Nanobody variants against a bacterial YdhG-like domain-containing protein

A tyrosine in a target loop was the most distinctive residue of the site, because both the framework and CDR3 of the starting nanobody (VHH) lay against it. The target was a bacterial YdhG-like domain-containing protein, and the site extended from that loop across strands and further loops carrying aromatic, acidic and basic side chains. All structures and binding effects described here were computed, and however reasonable they appear, none was measured.

Target sequence: MDQKVKNLLDDWQKSNPALYEIANSVRTKIGQLADMASEEVKYGGILFAAPEPFCGIFVYKQHVTVEFAHGAEMADPHGLLEGKGKGRRHLKLHTLEDVENKHLTDYLRLAQQAAE

Starting nanobody sequence: QVQLQESGGGLVQPGSSLRLSCAASGFTFSDYWMHWVRQAPGKGPEWVSIILDDPDEPNYATSVKGRFSISRDNPSKTLYLQMNSLRPEDSAVYYCARPYGKPKSMFDIDINKMYRGQGTQVTVSS

Co-folded model of the target and the binder:
Amino acid sequence: MDQKVKNLLDDWQKSNPALYEIANSVRTKIGQLADMASEEVKYGGILFAAPEPFCGIFVYKQHVTVEFAHGAEMADPHGLLEGKGKGRRHLKLHTLEDVENKHLTDYLRLAQQAAE
Amino acid sequence: QVQLQESGGGLVQPGSSLRLSCAASGFTFSDYWMHWVRQAPGKGPEWVSIILDDPDEPNYATSVKGRFSISRDNPSKTLYLQMNSLRPEDSAVYYCARPYGKPKSMFDIDINKMYRGQGTQVTVSS
């Protein structure tokens, strides 16, 4: 694990353990989907590529955001993606249950496919 | 043409606070993610903070988190950085920055490909 990634995860765990658990759950699901995904810390979040960039994890004050690198090109079968126009698309997770209830695995799969 | 003008820097003692301002013109300010970037003598640029357009959520480099607060006032086209508990290692020229284009994701942002103002000097020493 990259030291910058470890440092960021430690900071999240110290500052907001509940949101850290959500972010770590998301990171685990990304690893299960794309076990060779690279991780890079940028702009306060973790960005993932496998091999092309496809998503990132950001922890804010009251939620975790999963941002999709090609979100405007992704299908949105559940109507849960936030964002408009040609701009970014993302999924806001406020609780650990949101990981399943907002179909994160489906969106991660679609994000990886949109990056191919 | 994009114009950014930083102000509010100065020479202060450790533990002091400063508030930086950045006046923006020549673009639709509310449409853009805005950044603070700093550069100490002999070092490359260091990203400090971002504030998004939608949602309006800030993020920070680990070195300043908990001490600095970014904000924006879209009607006045002004970006702010409140810097508390300043340390000698915070000494740098601080730049207000806007990406060349509207990012579609964090993957589109390159700290070396942004419009910047002339910067405002912050010096923290006893």
């Amino acid at each position: 694990m990259d030291q910058k990634v470890k440092n960021l995860l430690d900071d999240w765990q110290k500052s907001n353990p509940a949101l850290y658990e959500i972010a770590n759950s998301v990171r685990t699901k990304i690893g299960q989907l794309a076990d060779m995904a690279s991780e890079e810390v940028k702009y306060g979040g973790i960005l993932f590529a496998a091999p092309e960039p496809f998503c990132g994890i950001f922890v804010y004050k009251q939620h975790v955001t999963v941002e999709f690198a090609h979100g405007a090109e992704m299908a949105d079968p559940h109507g849960l993606l936030e964002g408009k126009g040609k701009g970014r698309r993302h999924l806001k997770l406020h609780t650990l249950e949101d990981v399943e209830n907002k179909h994160l695995t489906d969106y991660l799969r679609l994000a990886q496919q949109a990056a191919e | 043409q994009v114009q950014l003008q930083e102000s509010g820097g100065g020479l202060v003692q450790p533990g002091s606070s400063l508030r930086l301002s950045c006046a923006a013109s020549g673009f639709t300010f509310s449409d853009y993610w805005m950044h603070w970037v700093r550069q100490a003598p002999g070092k490359g640029p260091e990203w400090v903070s971002i504030i998004l357009d939608d949602p309006d959520e800030p993020n920070y480099a680990t070195s300043v988190k908990g001490r600095f607060s970014i904000s924006r006032d879209n009607p006045s086209k002004t970006l702010y950085l409140q810097m508390n508990s300043l340390r000698p290692e915070d000494s740098a020229v601080y730049y207000c920055a806007r990406p060349y284009g509207k990012p579609k994701s964090m993957f589109d942002i390159d700290i070396n490909k942004m419009y910047r103002g002339q910067g405002t000097q912050v010096t923290v020493s006893s």

Residues were numbered sequentially along each chain, not by an antibody scheme. In the starting model, binder W47 and I109 met the tyrosine, target Y43. In CDR2, binder E57 lay against target Y60 and H63, and binder N59 against target G44. In CDR3, binder S105 and M106 met target E67, while binder F107 covered a largely nonpolar patch around target L47. Each variant was made from, and compared with, the best design up to that point, called the template.

The first variant combined I to W at position 109 with D to V at position 110, both in CDR3, and its predicted binding was weaker. Binder I109 had rested on target Y43 and made a backbone hydrogen bond to it, whereas W109 made both contacts with target K42. Position 110 stayed peripheral. Binder H35 and I50 now met target Y43, but binder M106 lost its backbone hydrogen bond to target E67. This suggested a shifted pose, although neither swap could be blamed alone.

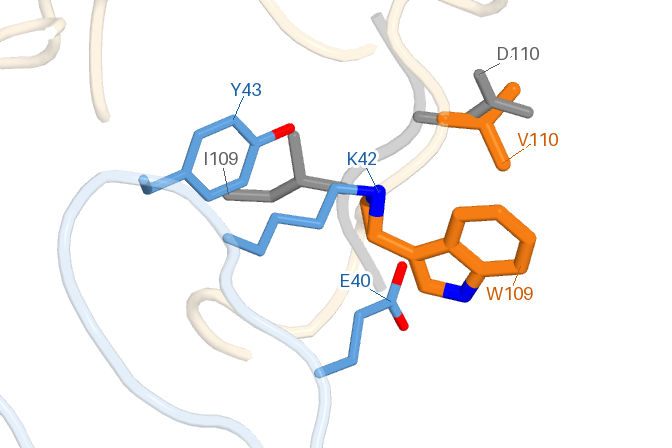
I to W at position 109 and D to V at position 110 near target E40, K42 and Y43, with the old binder laid onto the new pose, old side chains in gray, new ones in orange and target residues in blue. The close-ups each come from a single predicted structure, whose polar contacts are dashed; some don't hold up in repeat predictions, and the text doesn't count them.

Swapping E to W at position 57 in CDR2 was predicted to impair binding. The indole kept the contact with target Y60 and reached target T65, H90 and K92, but left H63. Elsewhere, the salt bridge from binder K65 to target D11 disappeared, as did the backbone hydrogen bond from binder M106 to target E67. The wider contact apparently did not compensate for these losses and for removing an acid near basic target residues.

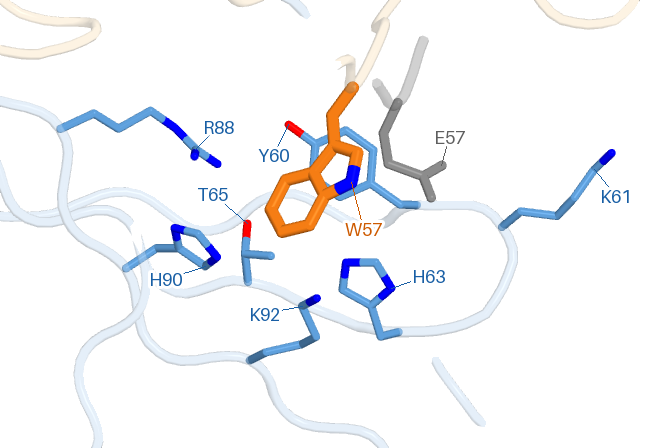
E to W at position 57, with target Y60, H63, T65, H90 and K92.

With P to M at position 58 in CDR2, predicted affinity was higher. Proline had only grazed target Y60, whereas methionine lay against target K61. A long, flexible side chain suits the hydrocarbon part of a lysine, and removing proline may also have relaxed the backbone. This variant became the template.

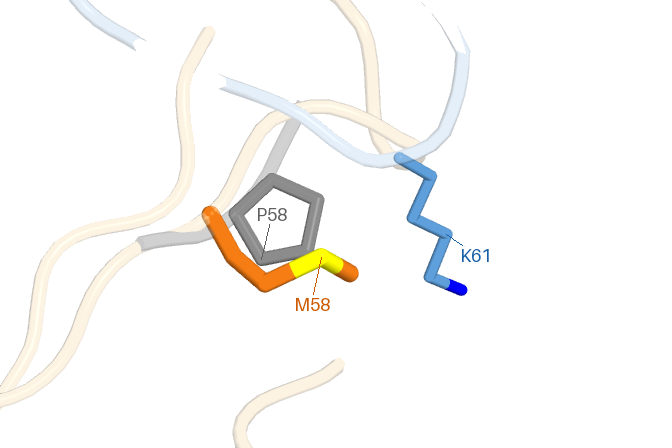
P to M at position 58, beside target K61.

A variant pairing E to S at position 57 with N to I at position 59 was expected to reduce affinity. In the new template, binder E57 contacted target Y60, hydrogen-bonded to target H63 and formed a salt bridge with target K92. Serine kept only the Y60 contact. Isoleucine touched target G44, F58 and Y60, but its side chain could not replace the asparagine's hydrogen bond to the G44 backbone. Binder M58 also left target K61. The lost polar bonds probably outweighed the added nonpolar contact.

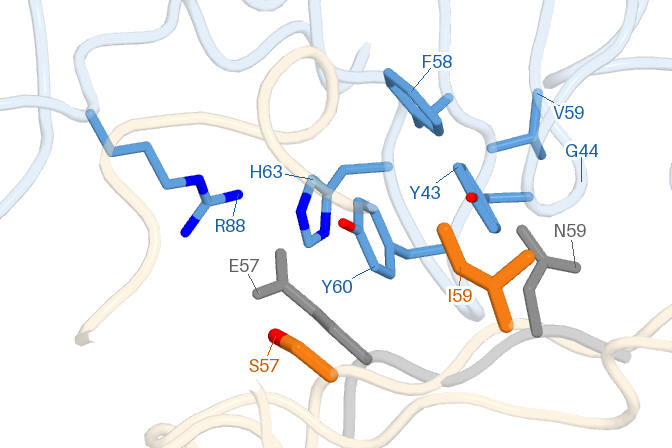
E to S at position 57 and N to I at position 59, with target G44, F58, Y60 and H63.

Predicted binding was essentially unchanged by D to E at position 56 in CDR2 together with I to V at position 111 in CDR3. The longer acid formed a salt bridge with target K61, which aspartate had hardly reached, while the shorter valine gave up most of its position's contact with target Y43. The effects may have cancelled, or both may have been small. Neither swap was carried forward.

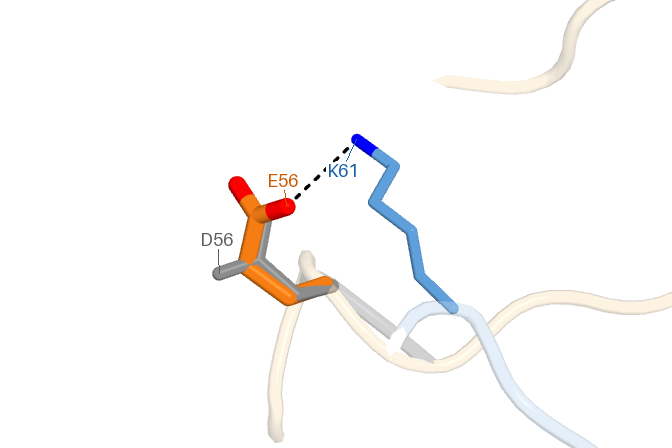
D to E at position 56, beside target K61.

Predicted affinity was lower after E to F at position 57. The ring stayed against target Y60 and H63 and added T65 and H90, but it could form neither the hydrogen bond to H63 nor the salt bridge with target K92. Binder L52 gained contact with target R88, while binder M58 lost contact with target K61. Together with the tryptophan and serine results, this suggested that the carboxylate at position 57 mattered more than the surface covered.

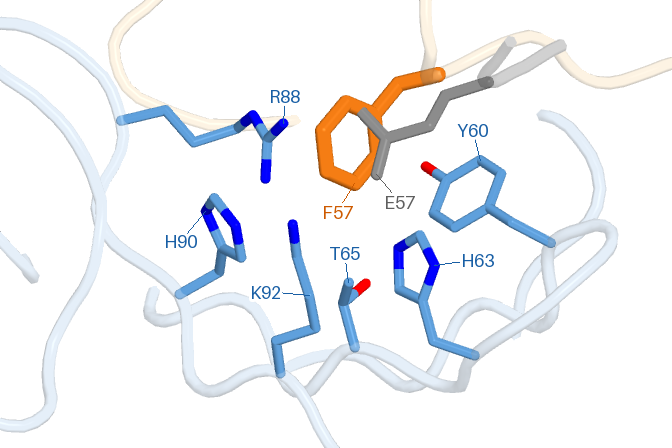
E to F at position 57, with target Y60, H63, T65, H90 and K92.

The swap of L to D at position 52 in CDR2 gave weaker predicted binding. Leucine had brushed target Y60 and R88, and aspartate made no lasting contact. Target K92 exchanged its salt bridge with binder E57 for one with binder D56, and binder M58 came away from target K61. A new hydrogen bond from binder E57 to target T65 and a salt bridge from binder K104 to target E73 did not make up the difference. Another charge in an already acidic loop may have disturbed its arrangement.

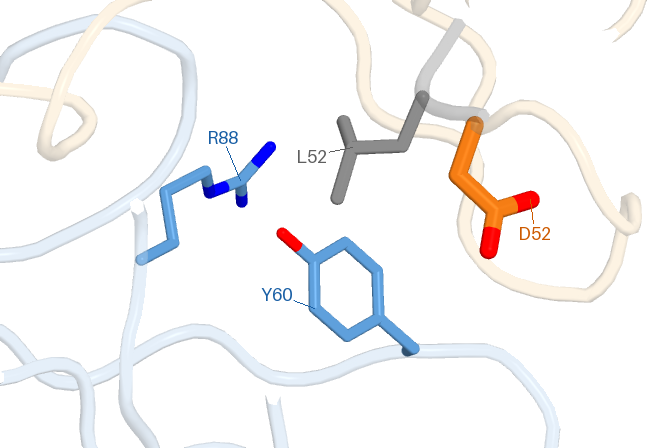
L to D at position 52, near target Y60 and R88.

Combining N to D at position 59 with D to Q at position 110 was predicted to impair binding. Aspartate remained against target G44 but lost the hydrogen bond to its backbone, as might be expected when an amide that can donate a hydrogen becomes a carboxylate that cannot. Position 110 only skimmed target Y43 with either residue. The contacts pointed to position 59, but this variant did not separate the swaps.

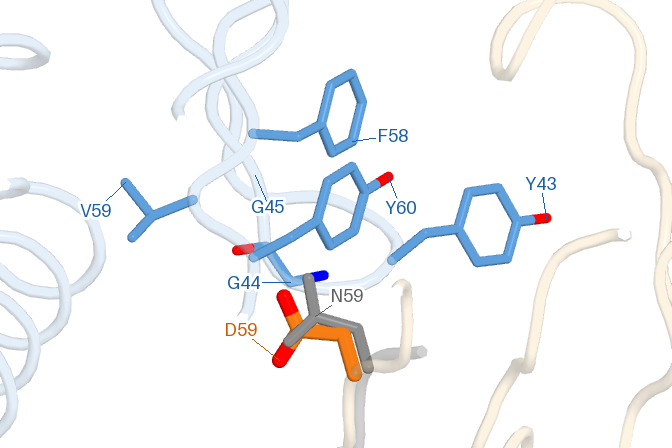
N to D at position 59, with target Y43, G44, G45, F58 and Y60.

Changing N to D at position 112 in CDR3 left predicted affinity about the same. Neither residue contacted the target consistently, so the added charge presumably had little to act on. The template was retained.

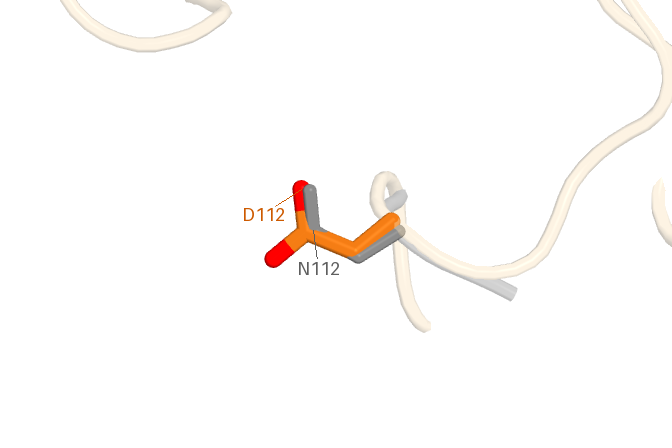
N to D at position 112, with no target residue close enough to be drawn.

A variant carrying M to P at position 58 and K to R at position 104 had lower predicted affinity. Restoring proline traded the contact with target K61 for a faint one with target Y60. In CDR3, lysine had been loosely associated with target E67, K86, G87 and R88, and arginine instead formed a salt bridge with target E73. The earlier single swap at position 58 made proline the likelier cause, leaving the effect of arginine unresolved.

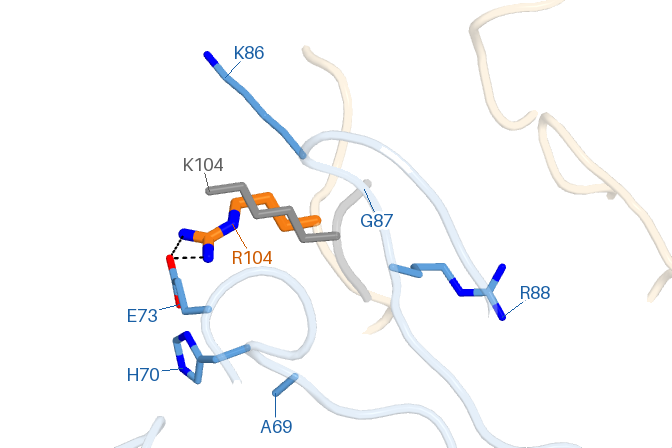
K to R at position 104, with target E73, K86, G87 and R88.

Together, D to S at position 56 and F to T at position 107 were expected to enhance affinity. Serine, like aspartate, made only marginal contact with target K61. Phenylalanine had covered target L47, F48, P53, C55 and A69, of which threonine kept L47 and P53, and binder M58 loosened from target K61. These reduced contacts did not explain the gain. Less crowding in CDR3 or less negative charge in CDR2 was possible, but neither swap was tested alone. Both entered the template.

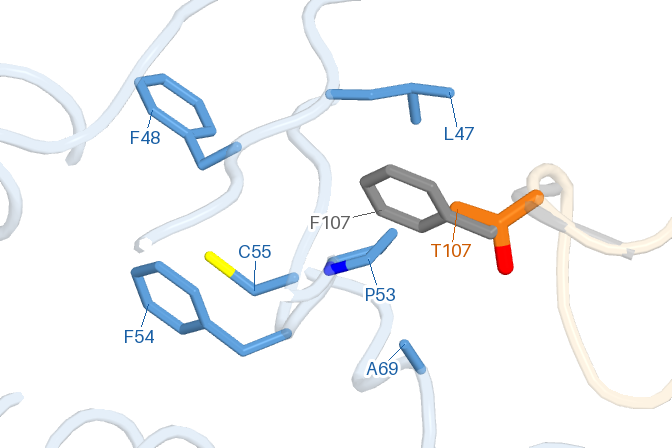
F to T at position 107, with target L47, F48, P53, C55 and A69.

Predicted binding was much weaker with S to Y at position 105 in CDR3. Serine had sat against target E67. Tyrosine touched target C55, E67, F68 and A69 and hydrogen-bonded to the backbone of target C55 and G56, and binder E57 gained a salt bridge with target R88. However, the neighbouring binder M106 lost its backbone hydrogen bond to target E67. The large ring may have made its new contacts by pushing the loop out of place.

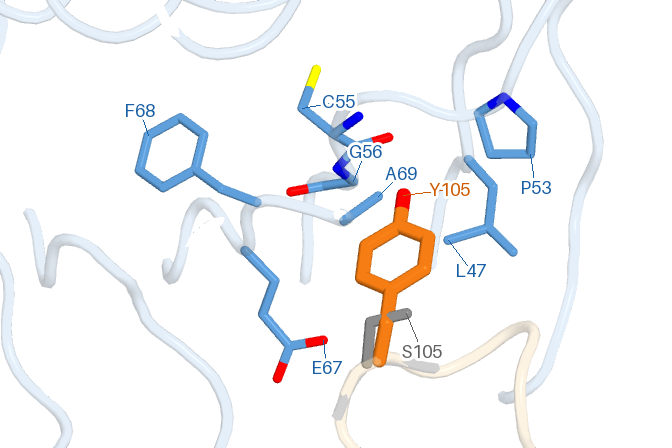
S to Y at position 105, with target C55, G56, E67, F68 and A69.

The swap of M to H at position 106 in CDR3 was predicted to improve binding. Histidine preserved the methionine's contacts with target Y43, F58 and E67, including the backbone hydrogen bond, and added a side-chain hydrogen bond to E67. Binder N59 also gained contact with target Y43. The imidazole probably suited this spot because it can lie against aromatic rings while donating a hydrogen bond to an acid. H106 was carried forward.

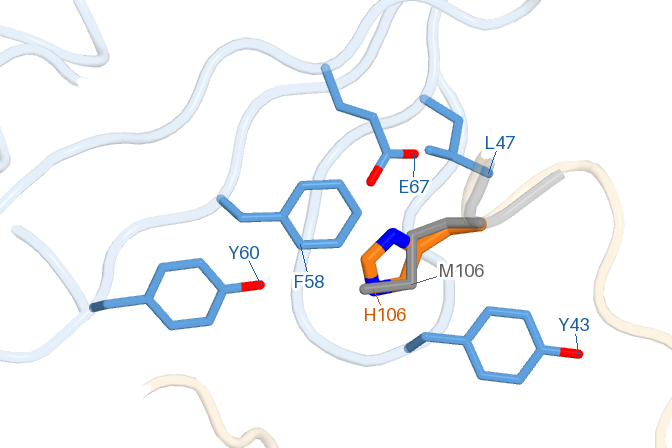
M to H at position 106, with target Y43, F58 and E67.

On this template, M to P at position 58 alone was expected to reduce affinity sharply. Methionine had only light contact with target Y60 and K61 by this stage, and proline kept a similar touch on Y60. The larger changes were nearby: binder D54 lost its salt bridge with target K92, and binder E57 no longer rested on target H63. Position 58 therefore seemed to act mainly through the shape of CDR2, which proline would constrain.

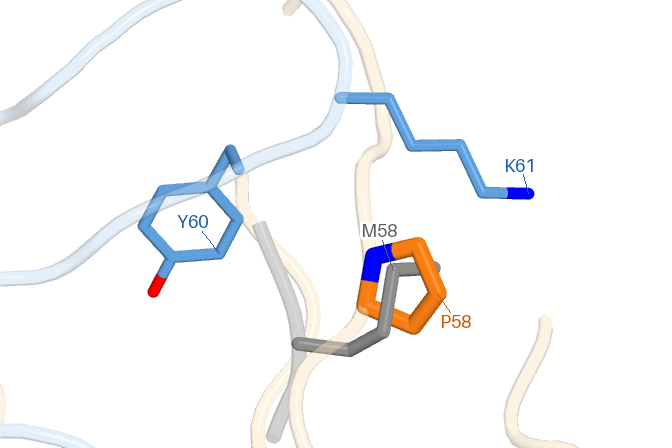
M to P at position 58, near target Y60 and K61.

With N to D at position 59 as the only swap, predicted affinity was far lower. Asparagine had contacted target Y43 and G44, and aspartate kept only G44. The earlier hydrogen bond to the G44 backbone was not evident in this template, so its loss could not explain both aspartate variants. A reason consistent with both was the cost of placing a negative charge against an uncharged stretch of the target loop.

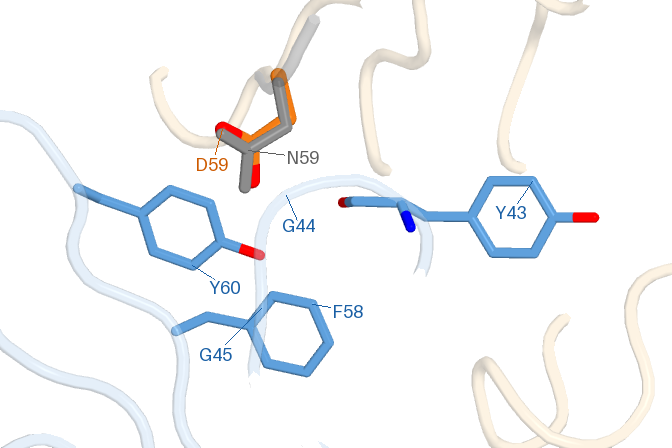
N to D at position 59, beside target Y43, G44 and G45.

The best design overall was the template that carried D to S at position 56, P to M at position 58, M to H at position 106 and F to T at position 107. Its predicted binding was far stronger than that of the starting nanobody, and its interface was modelled with confidence.

Final nanobody sequence: QVQLQESGGGLVQPGSSLRLSCAASGFTFSDYWMHWVRQAPGKGPEWVSIILDDPSEMNYATSVKGRFSISRDNPSKTLYLQMNSLRPEDSAVYYCARPYGKPKSHTDIDINKMYRGQGTQVTVSS

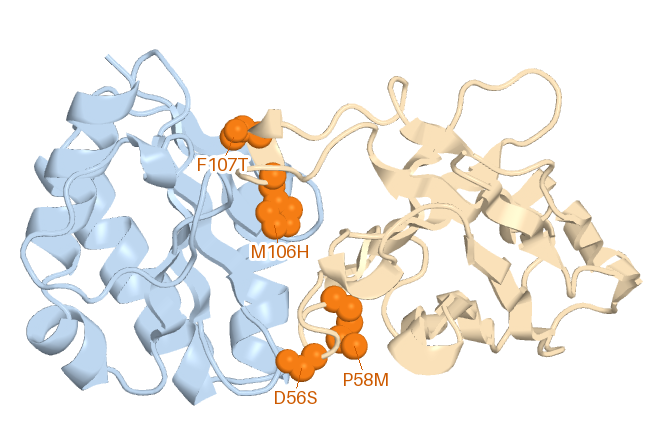
The whole final complex, with the target in pale blue, the binder in pale orange and the side chains that differ from the start as orange spheres.

The predictions favored a binder whose CDR3 held target E67 and Y43. Histidine at position 106 bonded to E67 through both backbone and side chain, with a small serine beside it at 105, while isoleucine at 109 and framework W47 engaged target Y43. Threonine at 107 sufficed against target L47 and P53, at least alongside serine at 56. In CDR2, the predictions favored glutamate at 57, methionine over proline at 58, and a neutral asparagine at 59 against target Y43 and G44. Acids met the basic part of the site in the final model: binder E57 hydrogen-bonded to target H63 and paired with target R88, and binder D54 paired with target K92. Binder W33 and K104 added contacts with target R88 and K86, respectively.

The predictions disfavored aromatic rings at binder positions 57 and 105, proline at 58, aspartate at 52 or 59, and tryptophan at 109 combined with valine at 110. Covering more of this target was not enough in itself, and every variant that lost the backbone hydrogen bond from binder position 106 to target E67 had weaker predicted binding.